# An antibody Fv against a Maricaulaceae toxin

A tryptophan on a helix was the landmark of this site on a toxin from Maricaulaceae. The site also took in hydrophobic and acidic residues from two helices, and an arginine on a strand near the N-terminus.

Target sequence, possibly a single domain of the toxin: MAEFRLSPAAITDLEGIWHDTCSDWSEQQADAYIGQLFDAFAAMAEFPLAGKAADDIRLGYRRQRCGSHVIFYRPQDFGVEIVRILHGQMLAQLHL

Starting Fv: VH: EVQLVESGGGLVQPGGSLRLSCAASGFTFGFTLESWVRQAPGKGLEWVSVILTRVFISYADSVKGRFTISRHNSKNTLYLQMNSLRAEDTAVYYCARMHDEKDVWGQGTTVTVSS VL: DIVMTQSPSFLSASVGDRVTITCRASQGLSSDSLAWYQQKPGKAPKLLIYAASKLHSGVPSRFSGSGSGTEFTLTISSLQPEDFATYYCQQMYFGQIPTFGQGTKLEIK

This is the structural model for those sequences.
Amino acid sequence: MAEFRLSPAAITDLEGIWHDTCSDWSEQQADAYIGQLFDAFAAMAEFPLAGKAADDIRLGYRRQRCGSHVIFYRPQDFGVEIVRILHGQMLAQLHL
Amino acid sequence: EVQLVESGGGLVQPGGSLRLSCAASGFTFGFTLESWVRQAPGKGLEWVSVILTRVFISYADSVKGRFTISRHNSKNTLYLQMNSLRAEDTAVYYCARMHDEKDVWGQGTTVTVSS
Amino acid sequence: DIVMTQSPSFLSASVGDRVTITCRASQGLSSDSLAWYQQKPGKAPKLLIYAASKLHSGVPSRFSGSGSGTEFTLTISSLQPEDFATYYCQQMYFGQIPTFGQGTKLEIK
């Protein structure tokens, strides 16, 4: 069955997103947004090649937008590995 | 001081139900990962269920459909509802918060399923 | 599920010995997902090593972890009386249920 795995860096990214959303909105909205991200991870695991190639950042990486963030991941035999979850504004400021 | 304290264990007949509680002190639930881990007499550790916030919940195959994990944030308490209990569910049940530097386990509560 | 297999399951050793316990994963792991726990009879497990090689706070420096991919080791450089216990390796990824190795019981010779 297709699975997703979160790297430690991706877990740290999620924690920051949760806290920022709590600060700007509410705990309920933070939980809902994290839930939306988890739904995206599951969908990516079923269709690992649906995202855009991100070889310009690192060979073999792919990316897909969810809400205000871009999910960077690698296709794997088990499904996908979620490597980073970065805010779209950060990507516009950084070429990486 | 960060602590987790389990309660609600006991002797129950097969087919019965129990609800385990895990009271947290010294921290509040937030973006935290909690789990239930069990250990049958003389056996190793077995993961039962995990919960992250209220968003992600997962169960071991052996307990799916029978056990339900939940979190009550205002009471700072984690629960494990166990239904349709079987002899193989006999174990010490630990609650744990998974964290690289702040890993915390309770002392365990014993569940015995026996006729 | 990722199956974690420890070797040996039982180990008899003397105080002062160097002890190595091996953990093999059924799939490749990120080193960041691998931990080692110590458990004494009647007590909850205690975290020793996280991220394959990082000592948890308060753990004596005689404990060390190494390895990557599918093979990981826990080493006790000079065994002390308080080190006789059962040791578990453990993997954890969000999105999957964590799994433990079957345990290695370390006994006094």

Nothing was tested at the bench; all structures and effects on binding were computed. Numbering is sequential along each chain rather than by an antibody scheme. Binder residues carry VH or VL, and all others belong to the target.

In the starting model, VH Phe31 of CDR-H1 lay against Leu14, Glu15 and Trp18. In CDR-H2, VH Leu52 and VH Phe56 met Phe38, while VH Arg54 formed a salt bridge with Asp31. The light chain covered the N-terminal stretch, including Arg5 and Leu6. Each step made swaps in the running best, initially this design.

## The Trp18 helix and the flanking contacts

Step 1, VH G30R and F31Y with VL D32S, was likely a large setback. VH Gly30 had grazed Trp18, beside the VH Phe31 ring, and VL Asp32 had rested on Pro8. The variant could not be placed reliably, so no new contacts were available to explain the loss. The starting design was retained.

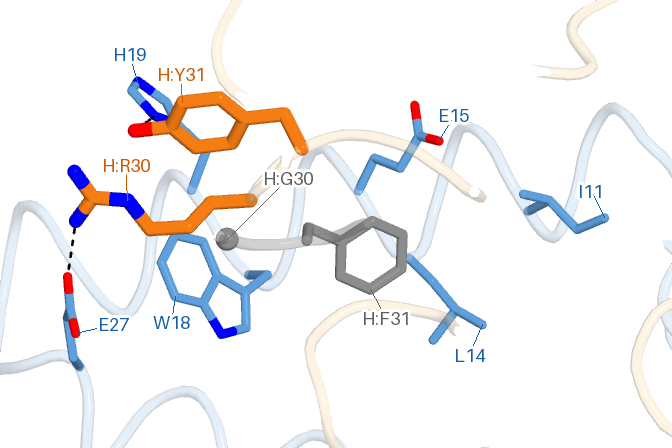
VH F31Y and G30R near Leu14, Glu15 and Trp18, with old side chains in gray, new ones in orange and target residues in blue. Here and below, any dashes link polar atoms that lie close in one sampled model; the text goes by what most predictions agree on, which may be fewer bonds.

In step 2, the variant with VH L52D and VL Y93K and G95P showed far poorer predicted binding and was dropped. VH Leu52 had contacted Phe38, VL Tyr93 had lain against Arg5, and VL Gly95 had brushed Phe4. No dependable pose emerged. An acid facing phenylalanine, a lysine facing arginine and a stiffened CDR-L3 were all plausible causes.

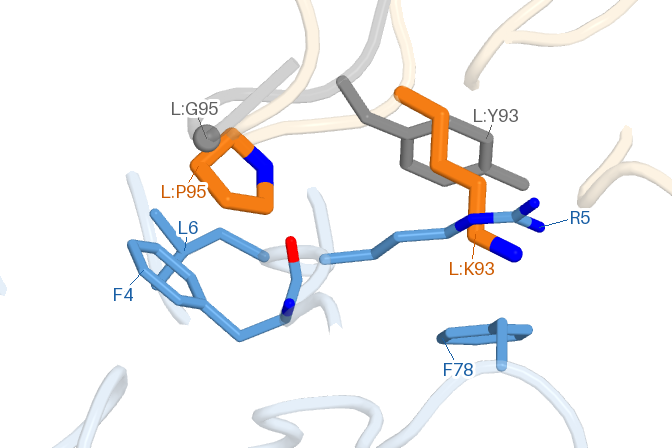
VL Y93K and G95P, laid onto the earlier pose, beside Phe4, Arg5, Leu6 and Phe78.

Step 3 combined VH F31Y and F56M with VL Q27W, a set predicted to roughly match the running best. VH Tyr31 kept only Trp18, and VH Met56 still met Phe38. VL Trp27 replaced the glutamine's hydrogen bond to Arg5 with packing across Arg5, Gln76, Phe78 and Glu81, plus a hydrogen bond to Gln76. The pose shifted: CDR-H2 gained contacts along the Trp18 helix, but VH Leu52 left Phe38 and VL Gly28 lost its backbone bond to Arg5. Gains and losses may have cancelled, and the swaps were not kept.

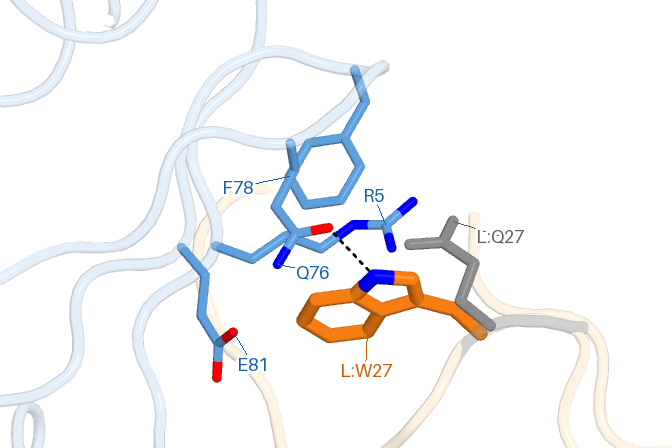
VL Q27W among Arg5, Gln76, Phe78 and Glu81, with the old binder laid onto the new pose.

When step 4 introduced VH G30S and F31S with VL F94L, predicted binding improved. VH Ser30 settled against Trp18, which glycine had only skimmed, and VH Ser31 met Trp18 and His19 instead of Leu14, Glu15 and Trp18. VL Leu94 preserved the packing on Leu6 and Ile11 and added a backbone-to-backbone hydrogen bond with Leu6. Elsewhere, VH Leu33 gained Ile11 and a backbone bond to Glu15, VH Leu52 reached Leu14, and VL Asp32 eased off Pro8.

Removing two bulky rings may have let the loops sit closer, although no swap could be credited alone. All three entered the running best.

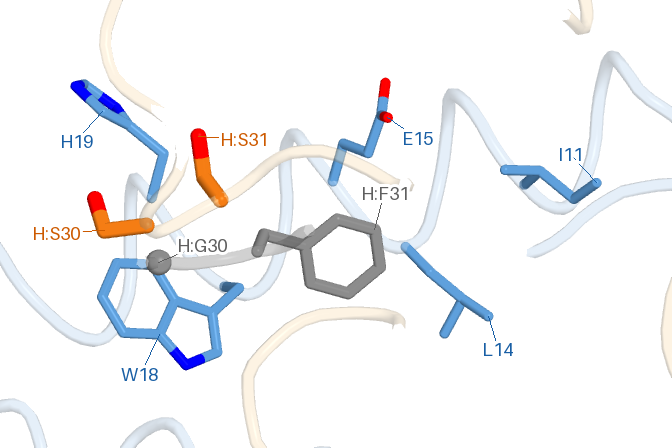
VH F31S and G30S beside Leu14, Glu15, Trp18 and His19.

Step 5 tried VH T32H with VL D32L and L94Y, and the computed verdict was a heavy loss. VH Thr32 had only grazed Glu15, as VL Asp32 had Ser7, Pro8 and Ala9, whereas VL Leu94 had been seated on Leu6 and Ile11. Tyrosine's hydroxyl may have suited that nonpolar spot badly, but the pose was too uncertain to tell. The set was discarded.

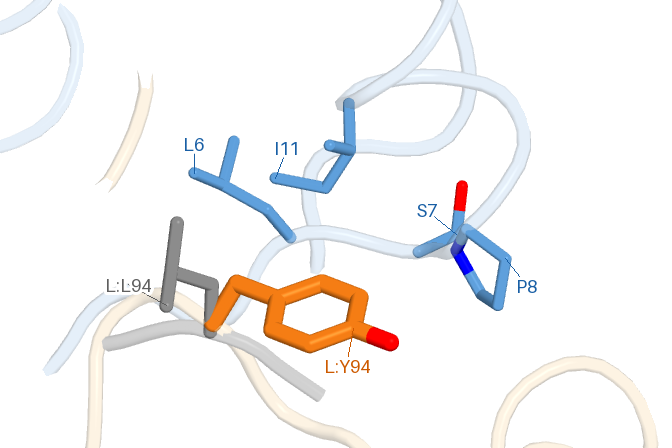
VL L94Y next to Leu6, Ser7, Pro8 and Ile11.

## CDR-H2 and CDR-H3 on the helical face

VH F56Y, alone in step 6, was likely an improvement and was carried forward. Both rings packed against Phe38, so the contacts did not explain the gain. Tyrosine preserves aromatic packing while adding a polar tip, which might suit a partly exposed position.

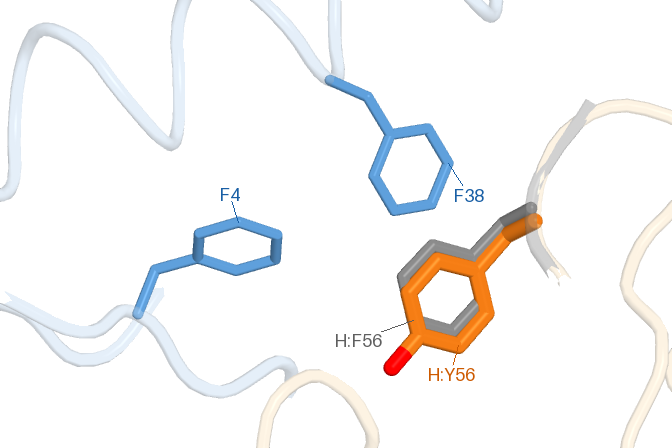
VH F56Y with Phe4 and Phe38.

The VH T53V variant of step 7 showed poorer predicted binding and was set aside. Threonine had touched Trp18, and valine reached Glu15 and Ile34 as well. However, VH Leu52 traded Leu14 and Phe38 for Ile11, and VH Thr32 lost its packing on Glu15. Exchanging a hydroxyl for a methyl apparently unsettled the neighbours more than the added contacts repaid.

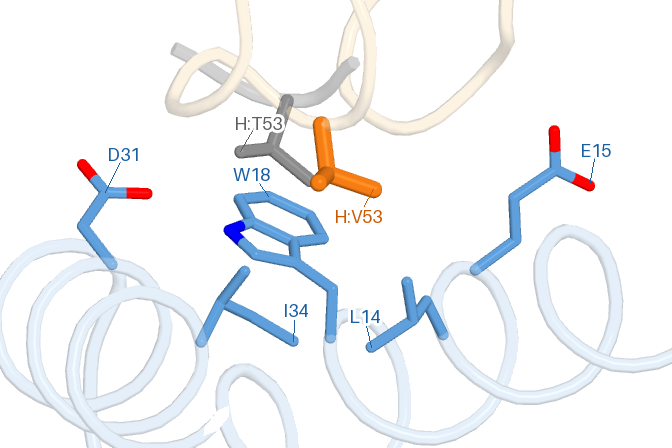
VH T53V among Leu14, Glu15, Trp18 and Ile34.

Step 8, VH H99Y, was predicted to underperform the running best and was not adopted. This CDR-H3 histidine had packed against Pro8 and Ile11 while hydrogen bonding to Thr12 and Glu15. Tyrosine held no lasting contact. Glu15 also lost VH Thr32 and its salt bridge with VH Arg97, and VH Ser31 left His19. The compact histidine ring, with its two nitrogens, probably fitted this mixed polar and nonpolar patch as the longer tyrosine could not.

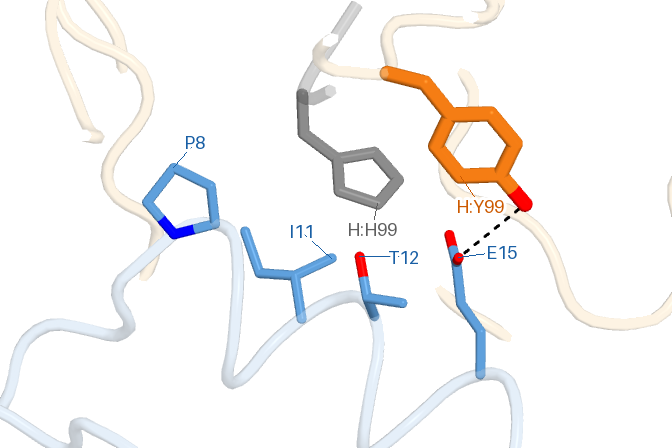
VH H99Y facing Pro8, Ile11, Thr12 and Glu15.

## CDR-L3 at the Arg5 strand

With VH T32Y and D100I and VL Y93P introduced in step 9, predicted binding declined sharply. VL Tyr93 had hydrogen bonded to Arg5 and spread over Arg5, Leu6, Ser7 and Glu81; proline kept only the Arg5 packing. VH Tyr32 still met Glu15. VH Ile100 touched Pro8, removing the aspartate's unfavorable charge near Glu15 but also its bond to Thr12. The VH Arg97 salt bridge and the VH His99 packing disappeared too. Damage to either CDR3 could have contributed, and none of the swaps was kept.

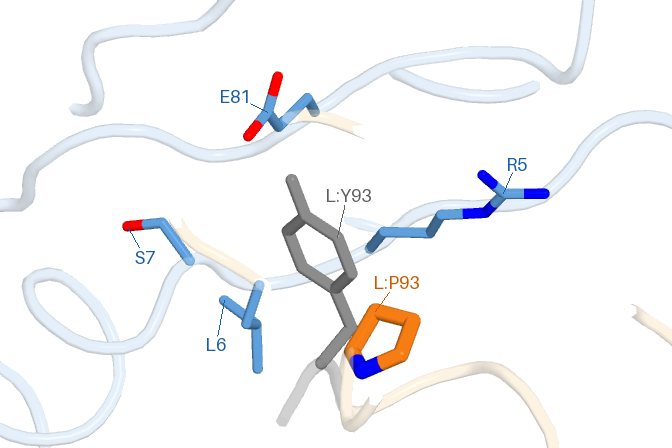
VL Y93P beside Arg5, Leu6, Ser7 and Glu81.

For step 10, VH S31R with VL G28F and Y93F, the computed verdict was neutral, leaving the running best unchanged. VH Arg31 gave up Trp18 and His19, while VL Phe28 kept the backbone bond to Arg5. VL Phe93 lay on Arg5 and Ser7 without tyrosine's hydrogen bond. VH Thr32 gained Trp18 and a bond to Glu15, perhaps offsetting other heavy-chain losses, including the VH His99 bond to Glu15. In this combination, the tyrosine hydroxyl appeared dispensable.

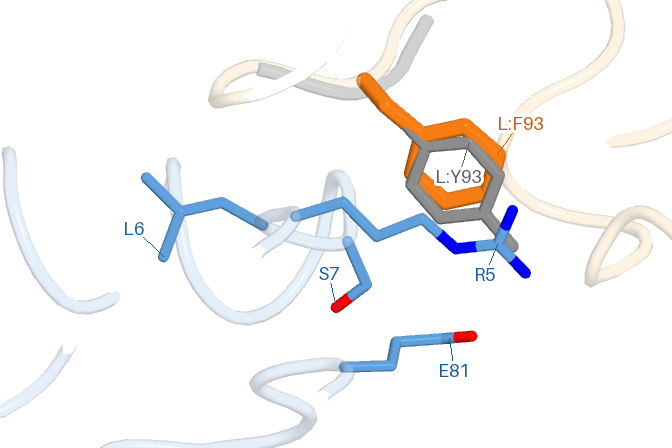
VL Y93F beside Arg5, Leu6, Ser7 and Glu81.

VL Y93P by itself, in step 11, was likely a major setback and was rejected. Tyrosine had spanned Arg5, Leu6, Ser7 and Glu81, and the proline variant yielded no trustworthy pose. Proline removes the aromatic ring and constrains the backbone, possibly disturbing the adjacent VL Leu94. This swap could therefore have accounted for much of the loss in step 9.

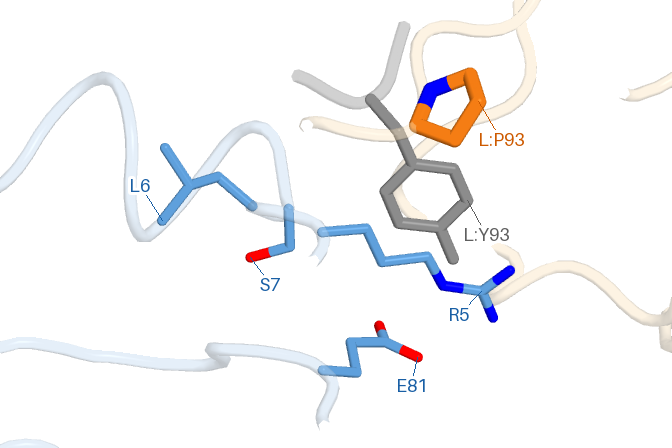
VL Y93P, laid onto the earlier pose, with Arg5, Leu6, Ser7 and Glu81.

## Around Glu15, Glu27 and Asp31

The step 12 variant, VH T53V and R54G with VL M92L, showed weaker modelled binding and was dropped. VH Gly54 forfeited the arginine's salt bridges to Glu27 and Asp31. VH Val53 again reached Glu15, Trp18 and Ile34, and VH Leu52 again left Phe38. VL Leu92, like methionine, scarcely met the target. Since VH T53V had been unfavorable alone, the cost of losing the salt bridges remained unclear.

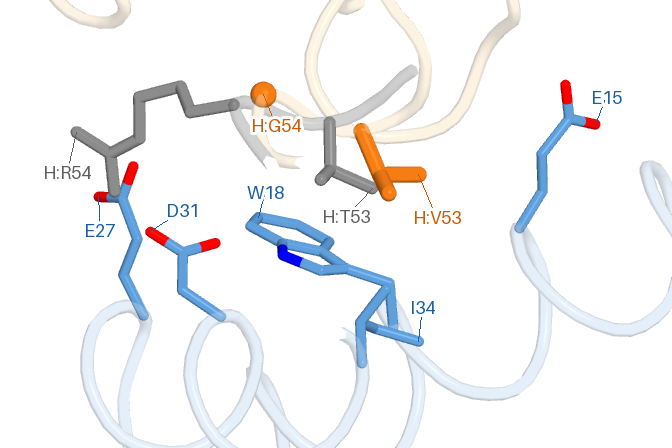
VH T53V and R54G with Glu15, Trp18, Glu27, Asp31 and Ile34.

Step 13, VL M92Y, fell short of the running best in the predictions and was not kept. Methionine had hovered by Leu6, Pro8 and Ile11, and tyrosine packed against the latter two. VH His99 lost those same partners, and VH Arg97 lost its bridge to Glu15. The new ring seemed to compete for surface that CDR-H3 already used.

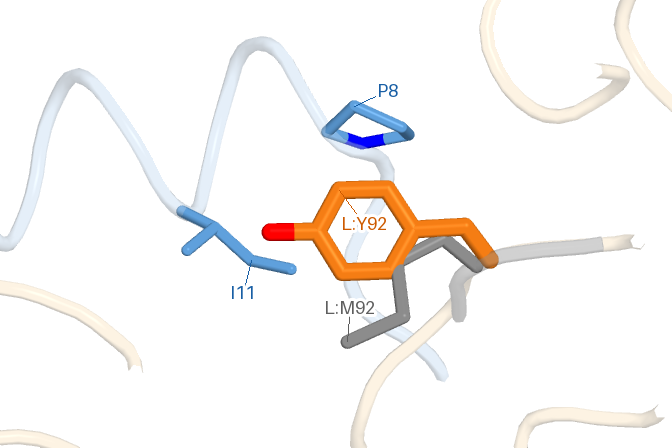
VL M92Y against Pro8 and Ile11.

When step 14 brought in VH T32Y, L33T and E101D, predicted binding held steady. VH Tyr32 touched Glu15 more lightly than threonine had. VH Thr33 gave up Ile11 but kept the backbone bond to Glu15 and added another hydrogen bond to it. Neither acid at VH position 101 engaged the target steadily, and VH His99 slipped off Pro8. Polar bonding may have made up for lost packing. The running best stayed as it was.

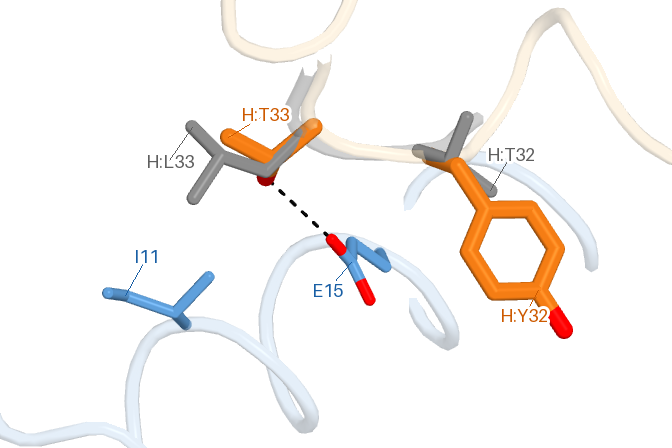
VH L33T and T32Y near Ile11 and Glu15.

Step 15 joined VH R54G and H99K to VL Y93T, and the computed verdict was a large loss. The replaced residues had held separate patches: VH Arg54 at Glu27 and Asp31, VH His99 along the helix from Pro8 to Glu15, and VL Tyr93 around Arg5. Disturbing them together was probably too much, though without a credible pose the blame could not be divided. The set was discarded.

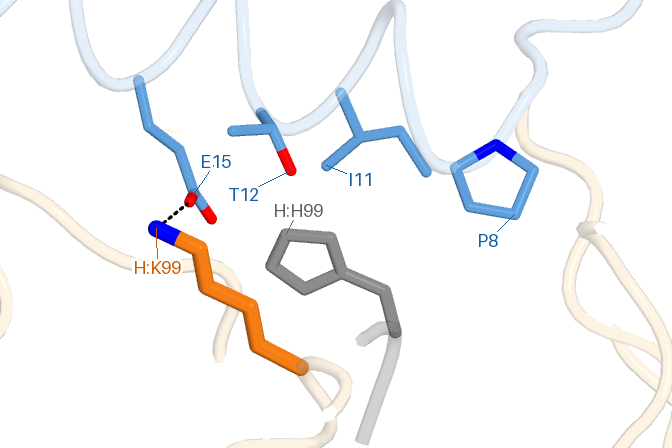
VH H99K with Pro8, Ile11, Thr12 and Glu15.

## The nonpolar surface from Leu6 to Phe38

VH S31P, L52P and R97K, in step 16, were likely a severe setback and went no further. VH Pro31 kept Trp18 but not His19, VH Pro52 kept Phe38 but not Leu14, and VH Lys97 preserved the Glu15 salt bridge. VH Ser30 and VH Thr53 moved from Trp18 to Glu15 and Ile34, respectively, and VH Leu33 lost its backbone bond. This suggested that the prolines reshaped their loops, although neither was tried alone.

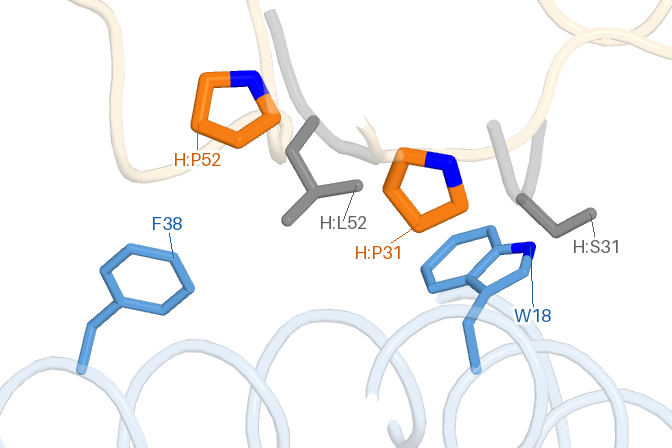
VH S31P and L52P by Trp18 and Phe38, with the old binder laid onto the new pose.

In step 17, the variant with VH D100A and VL Y93W and L94A showed much poorer predicted binding and was rejected. VL Trp93 covered the same residues as tyrosine, minus the hydrogen bond. VL Ala94 lost the packing on Leu6 and Ile11 and the backbone bond, and VH Ala100 lost Thr12. VL Gln96 picked up Leu6 and VH Ser31 picked up Glu15, but the contacts that VH Leu33 and VH Leu52 had gained in step 4 vanished. Among other possible causes, alanine may have been too small to seat CDR-L3.

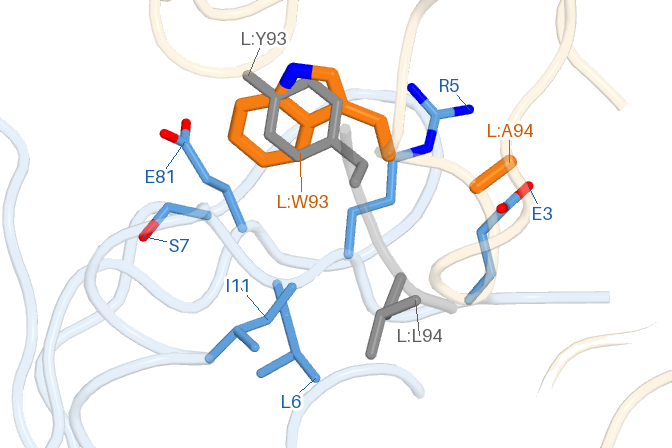
VL Y93W and L94A among Arg5, Leu6, Ser7, Ile11 and Glu81.

Step 18, VH V55S, was predicted to trail the running best and was not retained. Valine had rested on Asp31 and Ile34; serine still touched Ile34 and hydrogen bonded to the Asp31 backbone. Farther off, VH Ser31 lost His19 and VH His99 lost Pro8. The new bond apparently did not replace the fit of a branched, nonpolar side chain.

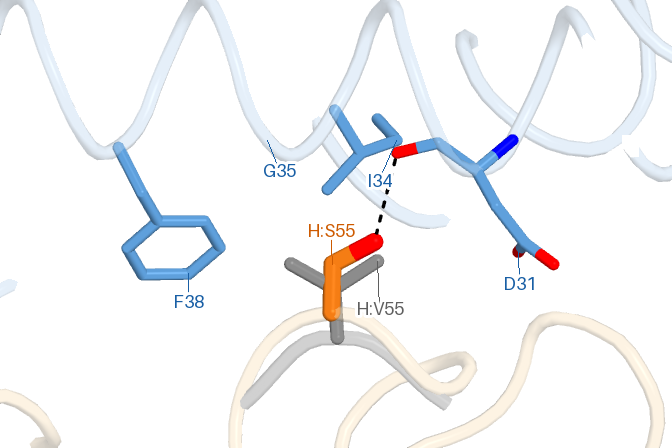
VH V55S near Asp31, Ile34, Gly35 and Phe38.

## The whole interface

The overall best design came from step 6. It carried VH G30S, F31S and F56Y with VL F94L, and was predicted to bind far better than the start, with a confidently modelled interface.

Final Fv: VH: EVQLVESGGGLVQPGGSLRLSCAASGFTFSSTLESWVRQAPGKGLEWVSVILTRVYISYADSVKGRFTISRHNSKNTLYLQMNSLRAEDTAVYYCARMHDEKDVWGQGTTVTVSS VL: DIVMTQSPSFLSASVGDRVTITCRASQGLSSDSLAWYQQKPGKAPKLLIYAASKLHSGVPSRFSGSGSGTEFTLTISSLQPEDFATYYCQQMYLGQIPTFGQGTKLEIK

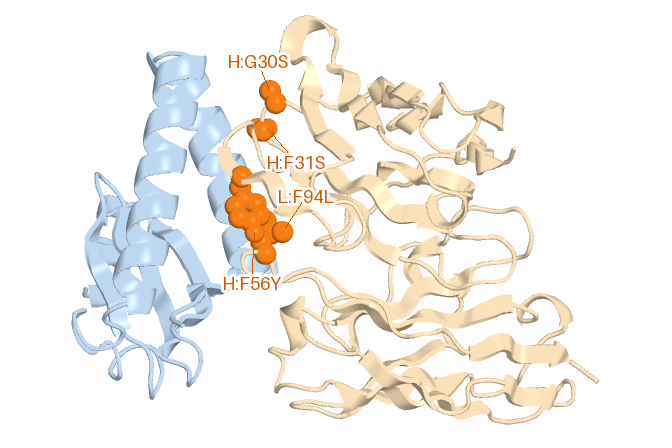
The final complex, with the target in pale blue, the binder in pale orange and side chains that differ from the start as orange spheres.

On the Trp18 helix, the predictions favored serines at VH 30 and 31, introduced together with VL Leu94, although a set with arginine at VH 31 was tolerated. They also favored a polar network around Thr12 and Glu15, supplied by VH His99, a positive charge at VH 97 and the backbone of VH 33.

On the other helix, the preferred CDR-H2 offered VH Leu52 and VH Tyr56 to Phe38, VH Val55 to Ile34, and VH Arg54 to Glu27 and Asp31, with threonine rather than valine at VH 53. Along the Arg5 strand, the predictions favored tyrosine, or possibly phenylalanine, at VL 93 and a medium-sized aliphatic side chain at VL 94.

They argued against proline at VL 93, tyrosine at VH 99 or VL 92, and serine at VH 55, and less directly against other prolines in the contacting loops. Extra contacts at one position tended not to raise predicted binding when neighbouring residues lost theirs.